# Minibinder interface with a Silvimonas RimJ/RimL family N-acetyltransferase

An arginine on one of the target's helices stands out in this site, offering both a positive charge and a long flank for nonpolar side chains to lie against. The target is a RimJ/RimL family protein N-acetyltransferase from Silvimonas, and the starting design is a 70-residue helical minibinder.

Target sequence: MPQQALVRPATPDDAAAIAAIHITAWQAAYAGIIDPAFLTALDLAKRTQRWQHLLTRDNQSTLVTISGEEITGWVGFGADDEVPADCGALKGLYIAPQHWQHGYGTRLLTAACTRLRQLGWRHAGLVVLQDNHAARAFYERAGFTTNGVAQPHTVGQQILPVLQYRRPLDTSRV

Starting binder: MSREVLEELIEDLARAFAKGLYSQEVMQFMTGEERRAAREAAREILAENPSEEERERRFREALKRIFGDL

Predicted structure:
Amino acid sequence: MPQQALVRPATPDDAAAIAAIHITAWQAAYAGIIDPAFLTALDLAKRTQRWQHLLTRDNQSTLVTISGEEITGWVGFGADDEVPADCGALKGLYIAPQHWQHGYGTRLLTAACTRLRQLGWRHAGLVVLQDNHAARAFYERAGFTTNGVAQPHTVGQQILPVLQYRRPLDTSRV
Amino acid sequence: MSREVLEELIEDLARAFAKGLYSQEVMQFMTGEERRAAREAAREILAENPSEEERERRFREALKRIFGDL
Repeated sequence: MPQQALVRPATPDDAAAIAAIHITAWQAAYAGIIDPAFLTALDLAKRTQRWQHLLTRDNQSTLVTISGEEITGWVGFGADDEVPADCGALKGLYIAPQHWQHGYGTRLLTAACTRLRQLGWRHAGLVVLQDNHAARAFYERAGFTTNGVAQPHTVGQQILPVLQYRRPLDTSRV
Repeated sequence: MSREVLEELIEDLARAFAKGLYSQEVMQFMTGEERRAAREAAREILAENPSEEERERRFREALKRIFGDL
């Protein structure tokens, strides 16, 4: 049996790998949705420093998946007012495009939801671009639902509709 | 992260907000509490229908307070 991928908290030393995945996943996933000029302008060096800043201040809100020595994906989570107050938020879940379709997304999602439940949340919540059908299908398969009401969000100079998704975290009560 | 990188982050956020480009992606680099405070400040600023210059100036000042960089 091959070694199972590890999920662990991110550290500031992971910032470059996380930033690279952030950019490449956005460029791959949002082609045809987000303005290509915005996607092209994403800067790896700047994003690395910003990730290092966040991870230094908050080392409890980002997990990474690792295969061998390679970070293959990450998930952010925690409190966020973009989701209802009874929801712990998922604040981004991205897998390096070359590692898509290998179950890393599901592992990260499960781990983040476990952490949210341990922190006392009874629901998980997130927003996803309405036109990101692959992400919507992924979350729906994972038990998330939406009321279908789109909200406007700004991405670059665009205003794009997003949907709120949510899921219970306490399966013993469902 | 140096003070310079933090100031650059604040300037990027304020400039994006001023141009109507306040995006979820840029907010990724903040803690949940910082993000909540920033969204509340953004709502308050926009409710007054300010000019682009006022949006940038006011949001920059709000972000400085949120990061404790006065």

All structures and binding outcomes here are computed from models of the complex, not measured. Substitutions always refer to the binder, and each trial is made on the current lead, the best design up to that point.

## Helix 2 and the loop before it

The first trial is Q28N+F29M, in binder helix 2. Gln28 rests against target His22, Trp51 and Trp74 and hydrogen-bonds to the Lys91 backbone, while Phe29 sits among target His22, Arg47, Arg50 and Trp51. This binder is predicted to underperform the starting design by a wide margin. No reliable placement on the target emerges. A shorter amide and the loss of a ring may both loosen the fit, but their effects cannot be separated.

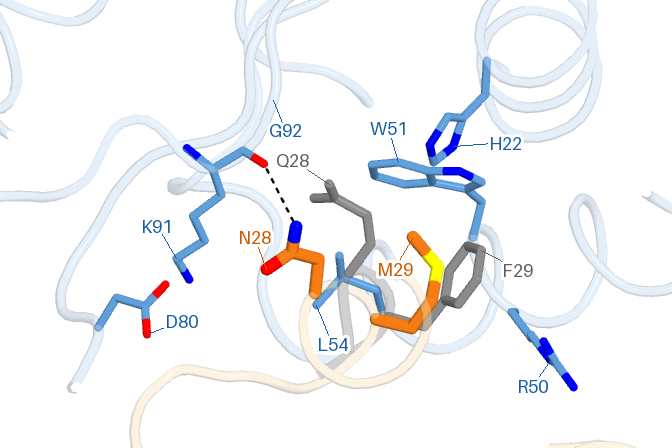
Q28N+F29M near target His22, Arg50, Trp51 and Lys91, with old side chains gray, new ones orange and target residues blue. These views use one predicted model apiece and draw its polar contacts as dashes; the discussion ignores those that don't recur across predictions.

L21Y+Q24H alters the preceding loop, where binder Leu21 touches target Thr154, Gly156 and Gln157, and Gln24 hydrogen-bonds to target Glu82. The prediction places it about level with the current lead, which stays. Tyr21 lies against target Thr154 and Ile159, and His24 keeps the Glu82 bond while reaching target His153. A gain at one position could be hiding a loss at the other.

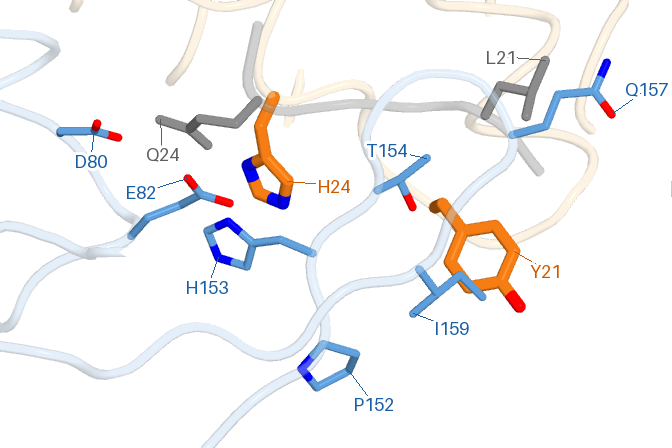
L21Y+Q24H beside target Glu82, His153, Thr154 and Ile159.

L21R+S23D replaces the same leucine along with binder Ser23, which only grazes target Thr154 and Gly156. The predicted strength of binding persists roughly unchanged, and the pair is not kept. Arg21 meets target Ile159 and Asp23 meets Thr154, while binder Gln28 slips off target Trp51 and Trp74. Neither new charge finds a salt-bridge partner, which may be why nothing is gained.

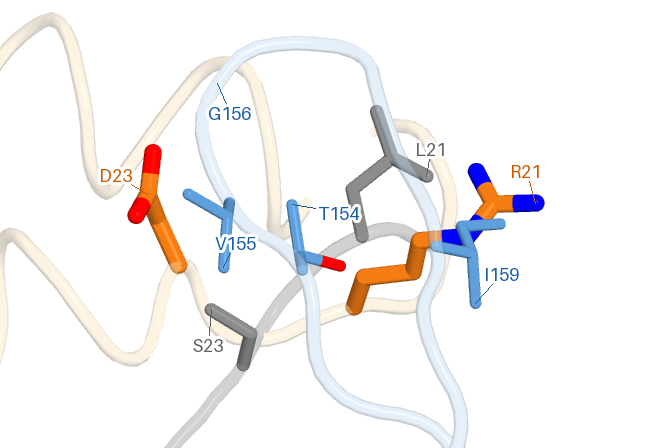
L21R+S23D near target Thr154, Gly156 and Ile159, with the old binder overlaid on the new pose.

Q24H+E25D pairs the histidine substitution with a shorter acid at the start of helix 2. Binder Gln24 bonds to target Glu82, and Glu25 touches target Trp26 and forms a salt bridge with Arg47. The variant probably binds far better, by prediction, and becomes the current lead. His24 now hydrogen-bonds to target His153, packs against it and Val155, and pairs backbone to backbone with Thr154. Asp25 keeps the old contacts and adds target Phe38. The shorter acid may let the loop settle against the target strand, though the credit belongs to the pair.

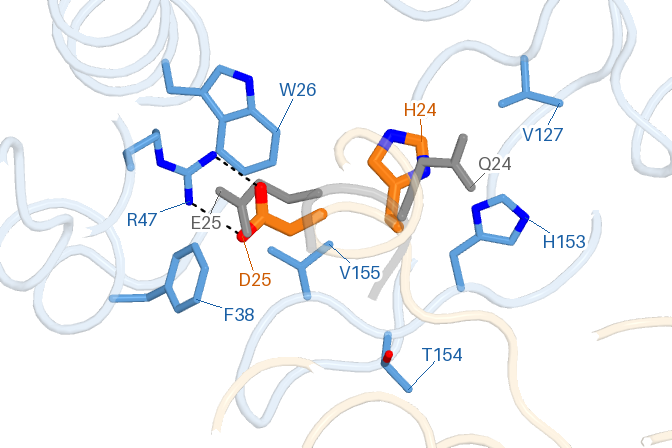
Q24H+E25D among target Trp26, Phe38, Arg47, His153, Thr154 and Val155.

Next is Y22E+V26I. Binder Tyr22 lies against target Glu82 and His153, and its backbone hydrogen-bonds to Thr154; binder Val26 only brushes target Arg50. With these substitutions, the complex is expected to be less stable, so the current lead stands. Glu22 retains the backbone bonds but puts a negative charge near target Glu82, and binder His24 loses its bond to His153. Ile26 remains marginal, making charge repulsion the likelier cause.

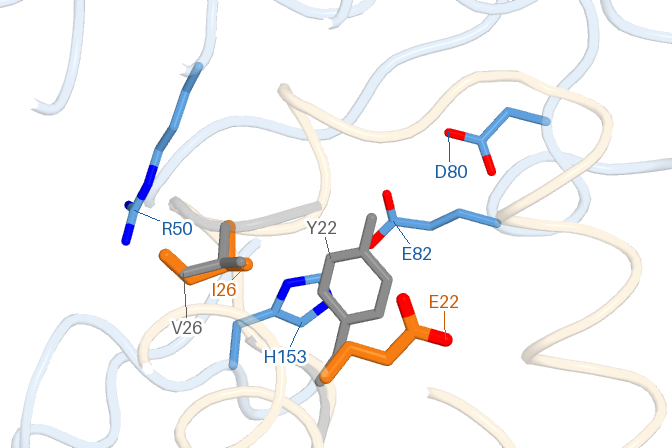
Y22E+V26I with target Arg50, Asp80, Glu82 and His153.

L21Y is then tried alone. In the current lead, binder Leu21 nestles against target Pro152, Thr154 and Ile159. Carrying L21Y, the binder is predicted to bind worse, and leucine stays. Tyr21 keeps Thr154 and Ile159 but misses Pro152, and the binder's N-terminus loses contacts with target Gln49, Arg50 and His53. The larger ring may tilt the binder. If it carried a similar cost in L21Y+Q24H, His24 may have offset it there.

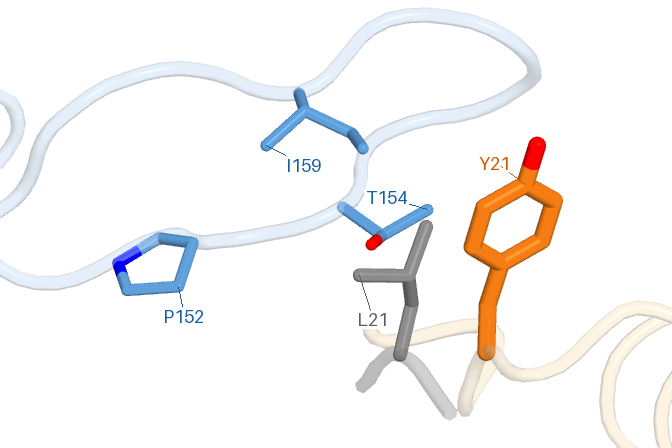
L21Y against target Pro152, Thr154 and Ile159.

## The target helix around Arg50 and the acidic loop

F29I+E34K+F67L spans binder helices 2, 3 and 4. Phe29 fills the space by target His22, Arg47, Arg50 and Trp51, Glu34 lightly touches target His53 and Arg57, and Phe67 rests on His53. This binder falls far short of the current lead in predicted binding and is dropped. Its position on the target cannot be modelled with confidence. As in Q28N+F29M, the ring at 29 is gone, which suggests that it matters, although a lysine near target Arg57 could also hurt.

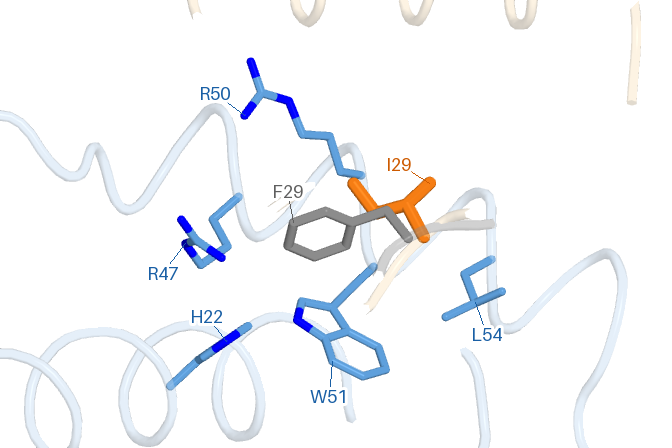
F29I among target His22, Arg47, Arg50, Trp51 and Leu54.

V5Q+M30L changes binder Val5, which sits in helix 1 against target Lys46, Gln49 and Arg50, and Met30, a loop residue that skims target Leu54. The prediction puts it below the current lead, and it is set aside. The binder shifts, leaving Gln5 only glancing off target His53 and Leu30 still peripheral. Binder Ser2 also loses its bonds to target Gln49. A compact nonpolar residue probably fits the stems of those long target side chains better than glutamine does.

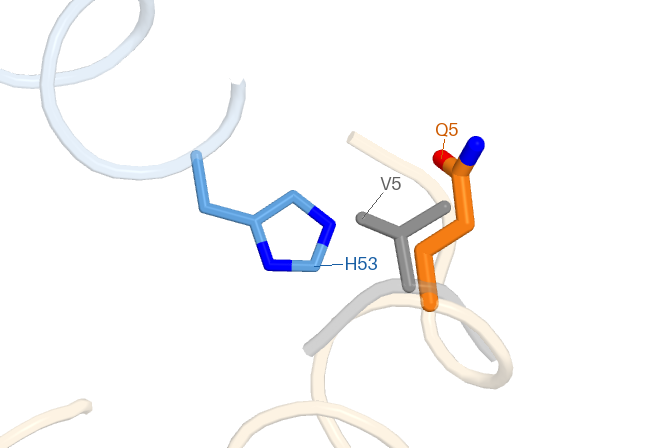
V5Q near target His53, with the old binder overlaid on the new pose.

R39Y+K64R+F67M involves helices 3 and 4. Binder Arg39 touches target Asp81 in the acidic loop, with no salt bridge in the current lead. Lys64 has no lasting target contact, and Phe67 leans on target His53. Predicted binding strength grows, and this variant becomes the current lead. Tyr39 keeps the Asp81 contact and adds a hydrogen bond to target Asp80, while Met67 still meets His53 and Arg64 stays off the interface. The new bond is a plausible source of the gain, but it is not isolated.

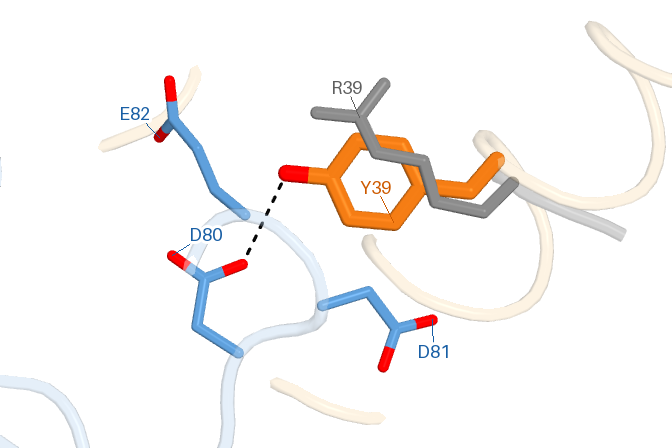
R39Y beside target Asp80, Asp81 and Glu82.

## The loop along the His153 strand

Y22I+M30E replaces binder Tyr22, which rests on target His153 and bonds to Thr154 through its backbone, and Met30, at the fringe of target Leu54. The variant probably binds much worse, according to the prediction, and is not kept. No dependable binding geometry is found, so contacts cannot explain the result. A β-branched residue might distort the loop, or the new acid might be poorly accommodated.

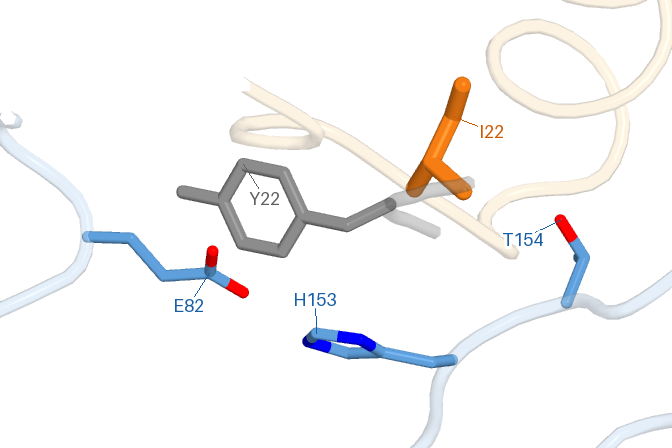
Y22I near target Glu82, His153 and Thr154, with the variant overlaid on the earlier design's pose.

Y22F+V26R removes the hydroxyl from that tyrosine and puts a positive charge in place of binder Val26, which lies just within reach of target Arg50. The complex is expected to be far less stable, leaving the current lead in place. Neither new residue holds a consistent target contact, and the backbone bonds from position 22 to Thr154 disappear. Repulsion between binder Arg26 and target Arg50 may displace the loop, so the missing hydroxyl cannot be singled out.

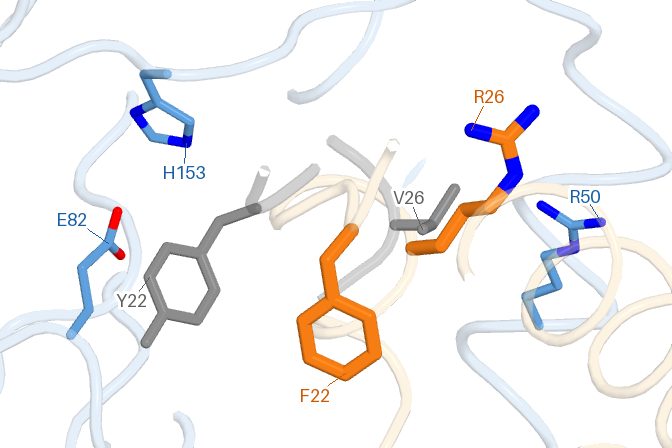
Y22F+V26R with target Arg50, Glu82 and His153.

Y22N+H24L+T31W changes Tyr22 again, along with binder His24 and Thr31. His24 contacts target Leu129, His153 and Val155 and hydrogen-bonds to His153, while loop residue Thr31 touches target Arg57 and Asp58. Carrying these substitutions, the binder is predicted to bind far worse, and they are discarded. Asn22 and Leu24 preserve the packing and the backbone pairing with Thr154, but the His153 hydrogen bond goes. Trp31 reaches target Leu54, Ser61, Gly76 and Lys91. Its bulk or the smaller loop residues may be responsible; the contacts do not settle which.

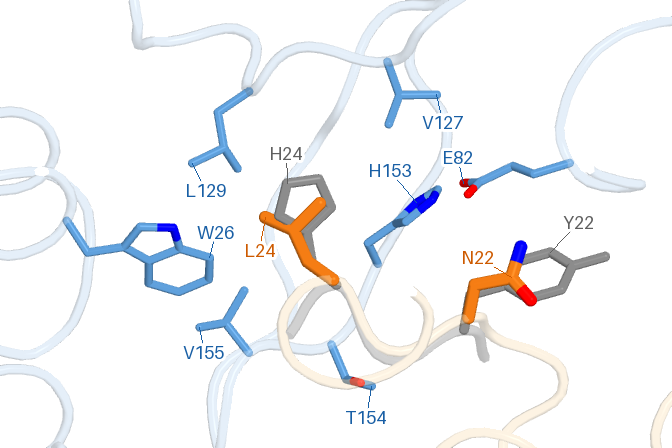
Y22N+H24L with target Glu82, Leu129, His153, Thr154 and Val155.

Y22R, on its own, replaces the binder tyrosine that lies along target His153 and Thr154. This binder outperforms the current lead in predicted binding and takes its place. Arg22 keeps the His153 packing and the Thr154 backbone bonds, and adds a salt bridge to target Glu82. Arginine seems to suit the spot because its stem can cover the histidine while its charged tip reaches the acidic loop.

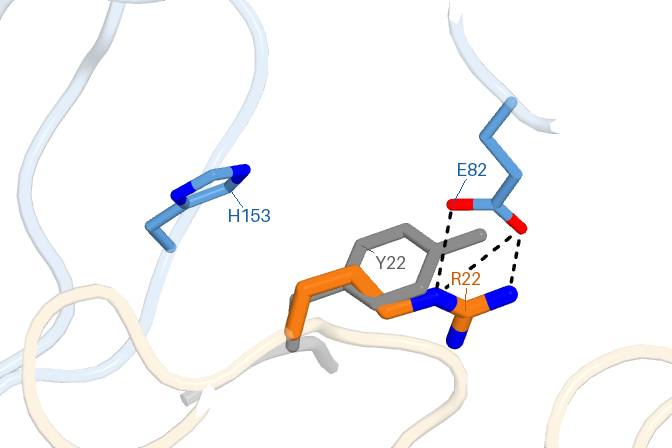
Y22R beside target Glu82 and His153.

H24Y+G32Q follows. Binder His24 sits among target Trp26, Leu129, His153 and Val155, and Gly32 in helix 3 scarcely reaches target Ala79 and Lys91. The prediction places the variant about level with the current lead, which is retained. Tyr24 keeps the packing and backbone pairing and extends to target Val162, and Gln32 rests on Ala79. The hydrogen bond to His153 is lost, as is the salt bridge from binder Arg22 to Glu82. Added packing may compensate for the lost polar contacts.

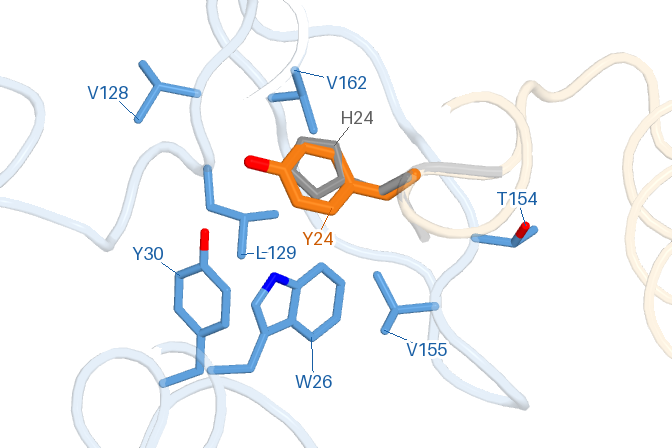
H24Y among target Trp26, Leu129, Thr154, Val155 and Val162.

## The acidic loop and the binder's N-terminus

R22E+Y39R changes binder Arg22, which pairs with target Glu82, and Tyr39, which bonds to target Asp80 and lies along Asp80, Asp81 and Glu82. Predicted binding strength shrinks sharply, and neither substitution is kept. Glu22 faces Glu82 with a like charge, and Arg39 only touches Asp81. Repulsion fits the earlier Y22E+V26I result, and losing the tyrosine probably adds to the cost.

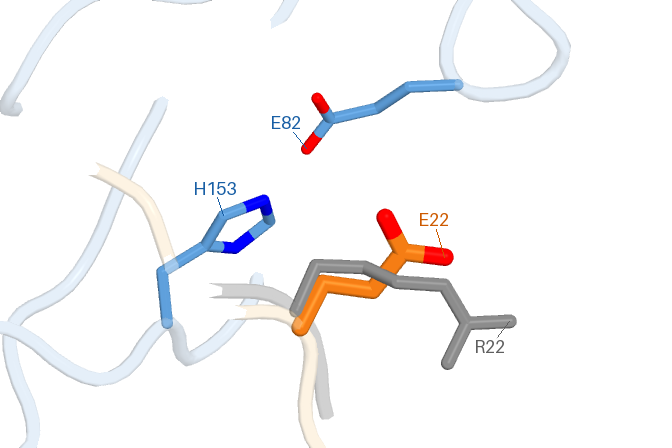
R22E beside target Glu82 and His153.

M1K alters the binder's first residue, which lies across target Gln49, Arg50 and His53. The variant probably binds far worse, as modelled, so methionine stays. Lys1 only skims Gln49, and binder Ser2 loses its backbone bond to that residue. Farther away, binder Asp25 leaves target Phe38, and binder Arg36 loses its salt bridge to target Asp81. A positive charge likely sits poorly on this basic helix, where methionine offers neutral packing.

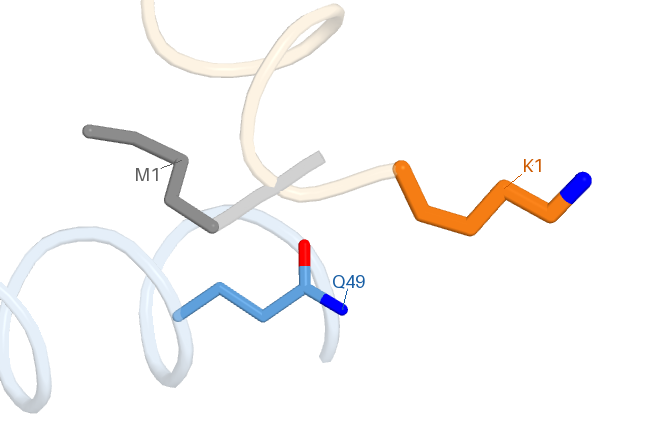
M1K near target Gln49, with the old binder overlaid on the new pose.

R35K keeps the charge at a helix 3 position where binder Arg35 forms a salt bridge with target Asp80 and packs against Lys91, despite their like charges. With lysine, the complex is expected to be less stable, and arginine is retained. Lys35 still pairs with Asp80 but no longer touches Lys91. The binder's Arg22 bridge to Glu82 and Tyr39 bond to Asp80 both vanish. Arginine's broad, flat head may help organize the contacts around the acidic loop.

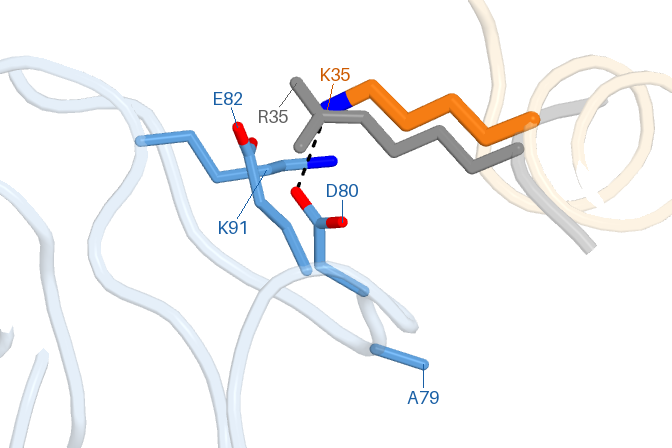
R35K with target Ala79, Asp80, Glu82 and Lys91.

## The whole interface

The best design is the lead established by Y22R, carrying Y22R+Q24H+E25D+R39Y+K64R+F67M relative to the start. It is predicted to bind far better than the starting design, with a confidently modelled interface.

Final binder: MSREVLEELIEDLARAFAKGLRSHDVMQFMTGEERRAAYEAAREILAENPSEEERERRFREALRRIMGDL

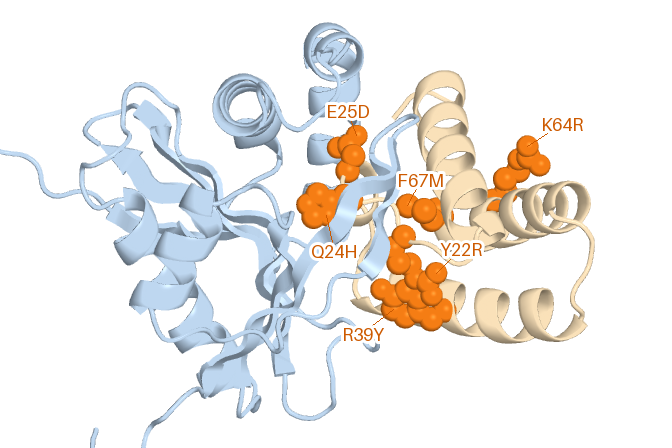
The final complex, with the target pale blue, the binder pale orange and side chains that differ from the start as orange spheres.

Along the target's His153 strand, the predictions favor a binder loop that pairs its backbone with Thr154. Leucine is preferred to tyrosine at binder position 21, and arginine at 22 reaches target Glu82. Position 24 suits a ring, with histidine kept and tyrosine apparently tolerated, next to an aspartate at 25 that pairs with target Arg47.

At the center, they favor retaining binder Gln28 and Phe29 against target Trp51 and its neighbors, although neither is tested alone. The basic helix around target Arg50 prefers nonpolar side chains such as binder Met1 and Val5, with binder Glu8 pairing with Lys46 nearby. The target's acidic loop suits arginine at binder position 35 and, on evidence from combined substitutions, tyrosine at 39.

The predictions argue against an acid facing target Glu82, a new positive charge beside target Arg50, and changes that pull the binder loop away from Thr154.